Student: The target is a Planctomycetota beta-galactosidase C-terminal domain-containing protein: MIEEGTWAWLEIGESDLFAGPLPESVACSAFANRELYLVLANYGQAPASVETSGKYVPVAEPSAAGATRWDLEARSLRILRRCDV

The starting nanobody, numbered sequentially, is: QVQLVETGGGLVQAGGSLRLSCAASGRIFSDLIIAWFRQAPGTEREFVALIVYEGITFYADSVKGRFVISRDNDKNMAYLQMNSLKSEDTAIYYCGASKRLPGEISLDADSFDYWGQGTQVTVSS

Structure prediction before any mutation:
Amino acid sequence: MIEEGTWAWLEIGESDLFAGPLPESVACSAFANRELYLVLANYGQAPASVETSGKYVPVAEPSAAGATRWDLEARSLRILRRCDV
Amino acid sequence: QVQLVETGGGLVQAGGSLRLSCAASGRIFSDLIIAWFRQAPGTEREFVALIVYEGITFYADSVKGRFVISRDNDKNMAYLQMNSLKSEDTAIYYCGASKRLPGEISLDADSFDYWGQGTQVTVSS
């Protein structure tokens, strides 16, 4: 559950959020509202994987164990919340 | 159980702006993922933008920096502010909604449960 508050779109470089460059088909947007959120989208026709610098959980599964590796199906996106606090 | 109605389309010159509105009725609007898609003649519906909650947004590369999606949950409204319009933006624009956040959301139109009738946007040069 995302808390109410002021949303801010963050201009954060990929090197600060990810362990390496994103695959060409993957785009990211970052947002803050007391927590850091990422939208990771795979525009490609094949699955892609992304490694984040910190741990995240899917917003749809807030009780999940935090992870740094994220597999994205073709033509899909995930919304993640930073959880290594 | 959700009905969506788009308004705000029209004819505009290249470089101009339009604001599309999407009015929702039915279930609780704040629980919906809202997206805009567009369809030019002879093509499939193409993802434009989505908004989750009041502030998490994502845009297709072709519109990033020119279009802004927003929502007003008190009024059950979503909006697409379209700036710096190009002839390539000419299409019927559809408001779509999904009632849940699965772990992964498809960018294809098939993942959205509810649709409005569409509103025509025509950009003339």

Tutor: Every structure and binding effect here is predicted by computation, not measured.

Student: Binder I105, in CDR3, packs against target L77 and hydrogen-bonds to it backbone to backbone. How does I105H compare with the starting reference?

Tutor: It is predicted to bind worse, and no reliable pose emerges. Polar histidine may suit this hydrophobic contact poorly.

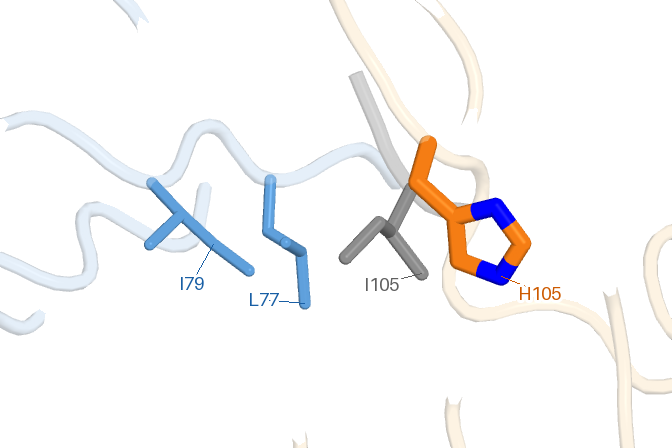
I105H near target L77 and I79, with the old side chain gray, the new one orange and target residues blue. In every panel, a dashed line is a polar contact in that particular model; the text goes by what most predictions agree on, which may be fewer bonds.

Student: Binder L107 lies against target Y43, R75, S76 and L77, with a backbone hydrogen bond to R75. Would L107R mature affinity?

Tutor: No, predicted affinity erodes sharply, leaving no dependable pose. The site probably resists a charged group where leucine fitted.

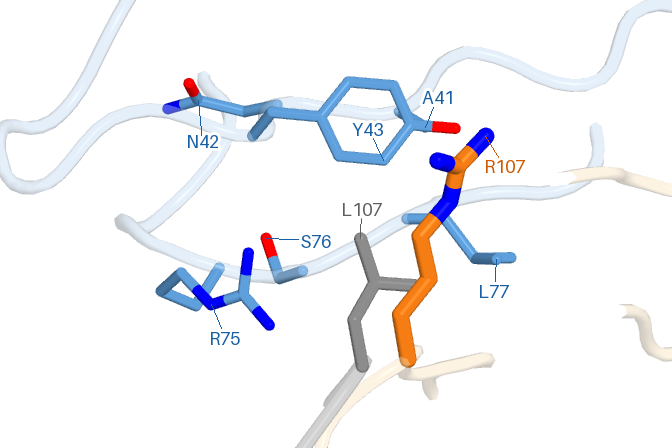
L107R overlaid on the earlier pose, near target Y43, R75 and L77.

Student: Binder G55, in CDR2, only grazes target W7 and F31. Is G55F good or bad for binding?

Tutor: Good, by prediction, so it becomes the reference. F55 packs against target Y37, and binder L101 reaches target V59. The added aromatic contact plausibly outweighs lost packing on target I2, W7 and A27.

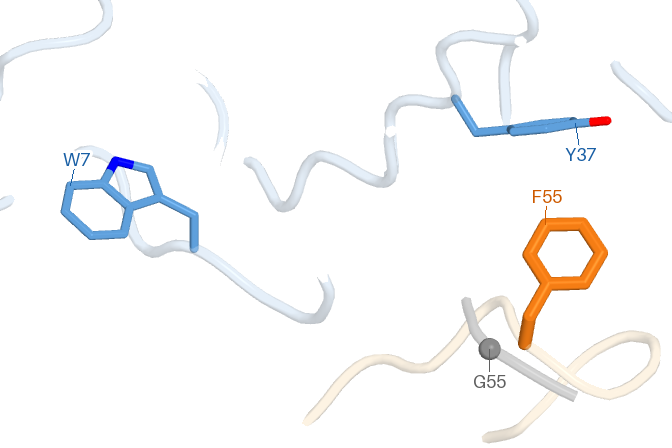
G55F with target W7 and Y37.

Student: I need a binder at least as good as this reference. Binder T57 brushes target F31 and V39. Does T57G clear that bar?

Tutor: No, it is predicted to fall short. G57 still brushes F31, so the contacts explain little; glycine may loosen the loop.

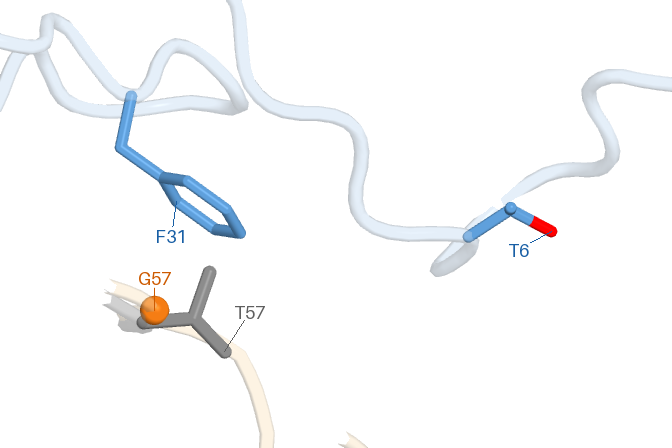
T57G with target T6 and F31.

Student: What happens with F55W, F58W, G103H and S106F together? Binder F55 contacts target Y37, and F58 covers V39, A41, Y43 and L77. Binder G103 skims target A60, L77 and R78, while S106 skims R75 and S76.

Tutor: Predicted binding goes down. W55 trades Y37 for target I2 and W7, W58 extends to A27, C28 and S29, H103 hydrogen-bonds to E61, and F106 meets E73 and S76. Binder I56 loses target F31. Broader contact need not help, though no single substitution can be blamed.

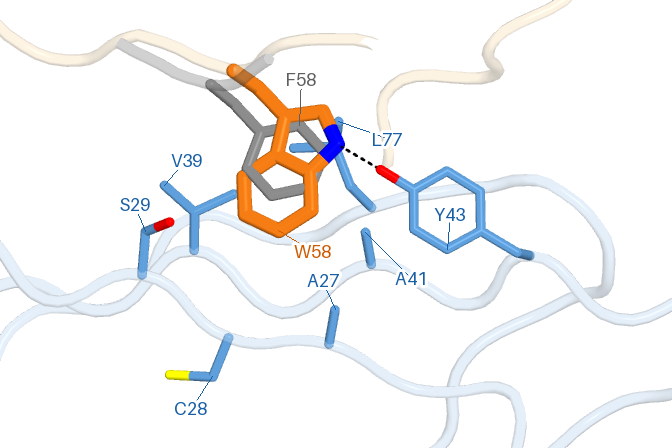
F58W with target A27, S29, V39, A41, Y43 and L77.

Student: Will the target be bound less tightly after S106Y alone, replacing that lightly touching serine?

Tutor: Yes, less tightly in the model. Y106 packs on target E73 and S76 and hydrogen-bonds to E73, but binder E104 loses its salt bridge to target R78, and binder L101 leaves target A60. The ring may displace its neighbors.

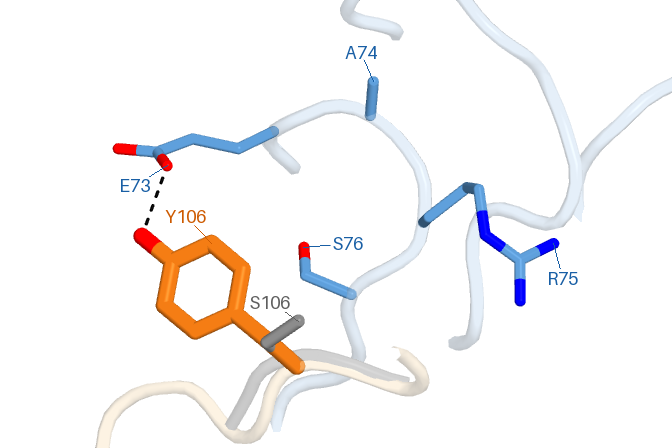
S106Y with target E73, R75 and S76.

Student: Binder L107 still rests on target Y43 and R75 through L77. How does L107Q compare with the reference?

Tutor: Its predicted binding is far worse, with no credible pose. Glutamine is neutral, which suggests that polarity, even without charge, is unwelcome here.

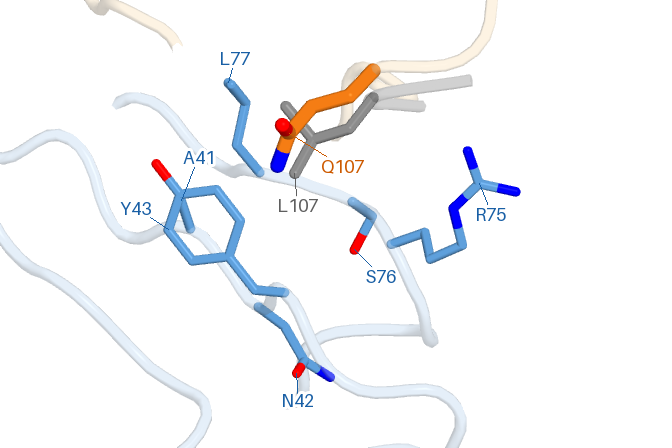
L107Q with target Y43, R75 and L77.

Student: Would V52L, F55M, E104Y and L107D together mature affinity? Binder V52 contacts target I79, F55 contacts Y37, and L107 fills its usual site. Binder E104 packs around target L72, hydrogen-bonds to E73 and S76, and pairs with R78.

Tutor: No, computed affinity erodes severely, and the pose is uncertain. Aspartate at 107 is a suspect, given the other polar replacements, but this variant cannot isolate it.

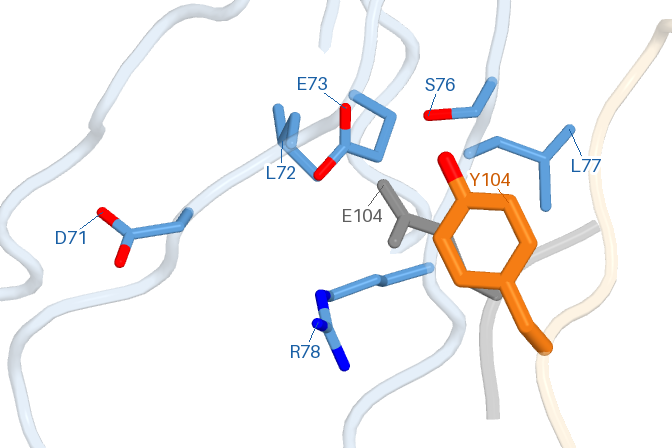
E104Y overlaid on the earlier pose, near target E73, S76 and R78.

Student: Is combining V52W, F58M, E104S and L107W good or bad? These replace the binder's contacts with target I79, the V39 patch, R78 and Y43, among others.

Tutor: Bad, according to the prediction, and the pose shifts. W52 adds target V59, which binder L101 loses. M58 keeps only target V39 and L77, and S104 makes scant contact. W107 retains the backbone bond and most packing, hinting that a hydrophobic replacement is less disruptive than a polar one.

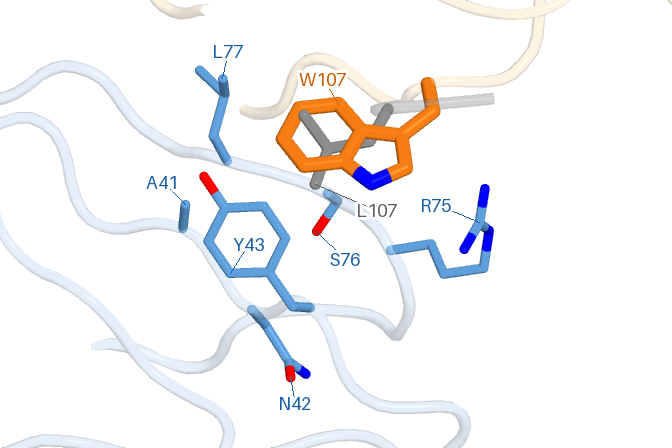
L107W with target Y43, R75 and L77.

Student: Binder G103 hardly reaches target A60, L77 and R78. Does G103N at least match the reference?

Tutor: Yes, it is predicted to surpass it and is carried forward. N103 packs against target E61 and hydrogen-bonds to it, a likely source of the gain. Histidine also made that bond, but its effect was mixed with other substitutions.

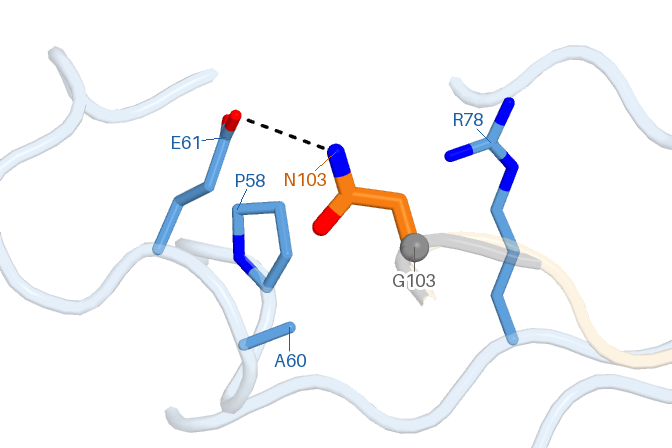
G103N with target A60, E61 and R78.

Student: Binder F55 leans on target Y37. What happens to binding with F55L?

Tutor: It is expected to drop. L55 loses Y37 and merely grazes target F31 and N33. Hydrophobicity alone seems insufficient; phenylalanine's reach and flat ring probably matter.

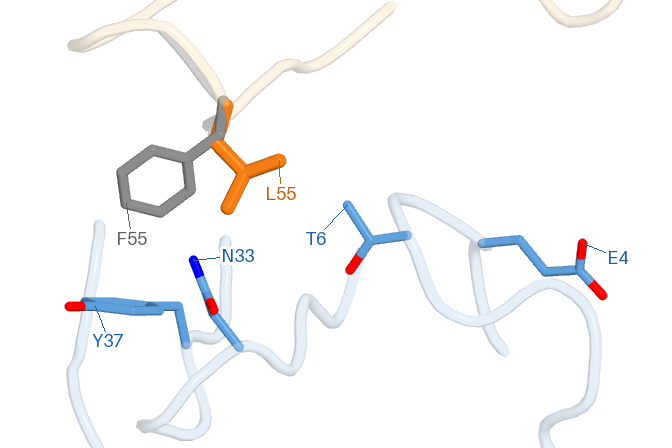
F55L with target N33 and Y37.

Student: Binder V52 sits against target I79. Will binding be less tight after V52S?

Tutor: Yes, much less tight by prediction. S52 has no lasting contact, and binder F55 loses target Y37, which hydrogen-bonds to binder E54 instead. Valine may both cover I79 and position the loop.

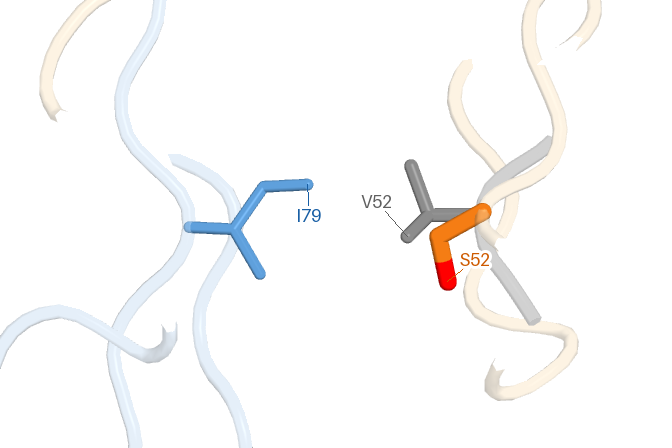
V52S with target I79.

Student: Binder D108 forms a salt bridge with target R75. How does D108M compare with the reference?

Tutor: It is modelled to bind worse. M108 scarcely meets R75, and losing the charge pair is the likely cost.

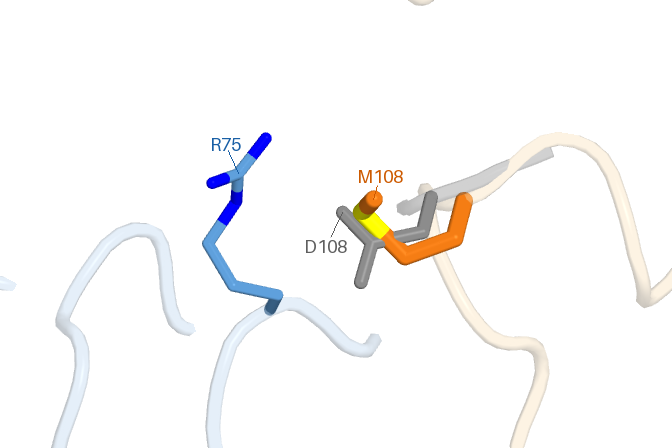
D108M with target R75.

Student: Would F58H, R100Y, E104T and S111G together mature affinity? Binder F58 now covers target V39, A41 and L77. Binder E104 bonds to target E73, S76 and R78, despite sharing E73's charge. Binder R100 and S111 have no stable contacts.

Tutor: Yes, predicted affinity matures, making this the reference. H58 keeps the packing and adds target Y43, with a hydrogen bond. T104 hydrogen-bonds to target R78, binder K64 meets target W9, and Y100 and G111 remain unengaged. The Y43 bond or reduced repulsion near E73 could help, but neither is isolated.

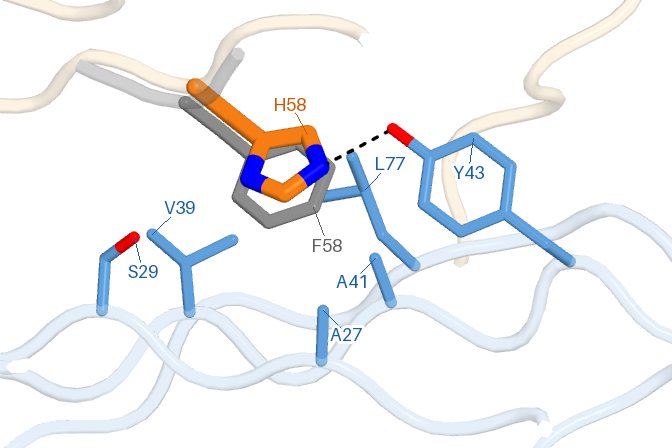
F58H with target V39, A41, Y43 and L77.

Student: Good or bad: F55R, H58D, N103D and T104I together? The old binder residues engage target Y37, the patch around Y43, E61 and R78, respectively.

Tutor: Very bad, the model suggests, with no trustworthy pose. Charges replace two packing rings, D103 could repel target E61, and isoleucine lacks threonine's hydroxyl. Any of these might contribute.

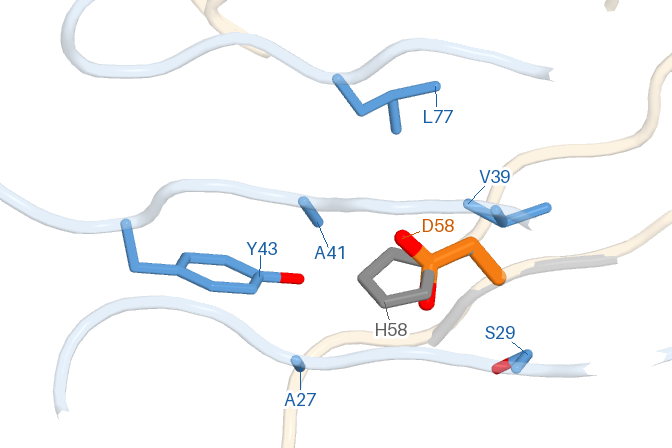
H58D overlaid on the earlier pose, near target V39, A41, Y43 and L77.

Student: Does Y53G with H58L, Y100R and T104E meet the reference's bar? Binder Y53 brushes target V59, H58 packs and bonds at Y43, Y100 has no steady partner, and T104 bonds to R78.

Tutor: No, it falls short in the prediction. G53 and R100 make no steady contact, and L58 keeps only target A41. E104 regains its bonds and its like-charge neighbor, target E73. Binder L50 loses target L77, and binder K64 its salt bridge to target E11. Thinner packing may be responsible, but the causes are entangled.

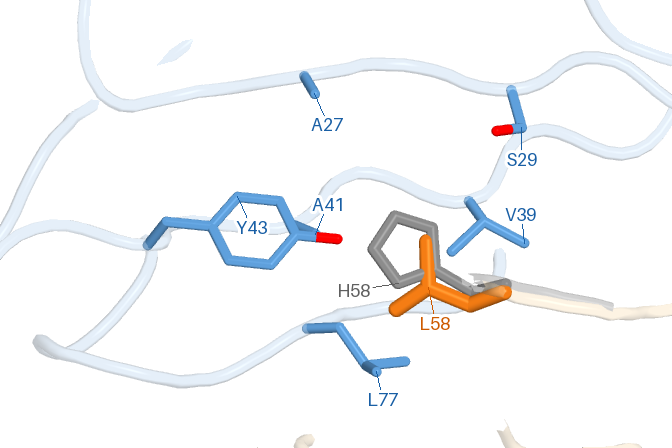
H58L with target V39, A41, Y43 and L77.

Student: Binder L107 packs on target Y43, R75 and S76 and keeps its backbone bond. What happens with L107D alone?

Tutor: Predicted binding falls steeply, and no convincing pose remains. Despite target R75's positive charge, aspartate fares like arginine and glutamine, implying a need for nonpolar packing.

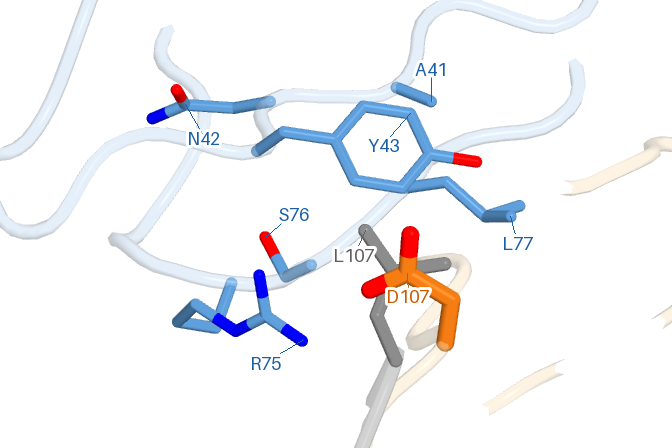
L107D overlaid on the earlier pose, near target Y43, R75 and S76.

Student: Which design is best overall?

Tutor: The one carrying G55F, F58H, R100Y, G103N, E104T and S111G, predicted to bind far better than the start, with a confidently modelled interface: QVQLVETGGGLVQAGGSLRLSCAASGRIFSDLIIAWFRQAPGTEREFVALIVYEFITHYADSVKGRFVISRDNDKNMAYLQMNSLKSEDTAIYYCGASKYLPNTISLDADGFDYWGQGTQVTVSS

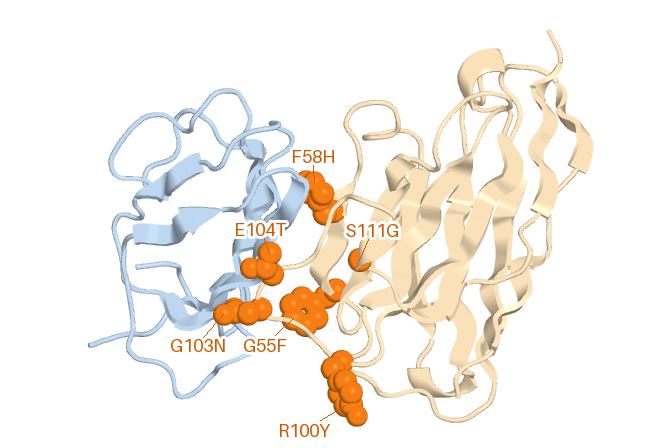
The final complex, with the target pale blue, the binder pale orange and side chains differing from the start as orange spheres.

Student: What does this target want from a binder?

Tutor: The predictions favor hydrophobic I105 and L107 in CDR3, packing along the target strand while bonding to the backbone of L77 and R75. In CDR2, they favor V52 against target I79 and F55 against target Y37, with I56 packing alongside. Binder H58 covers target V39, A41, Y43 and L77, though its benefit appears only in combination.

Polar partners suit the charged residues: binder N103 for target E61, D108 for R75, and, less certainly, T104 for R78. The predictions disfavor polar residues at binder 52, 105 and especially 107, leucine at 55, glycine at 57, aromatic bulk at 106, and losing the negative charge at 108.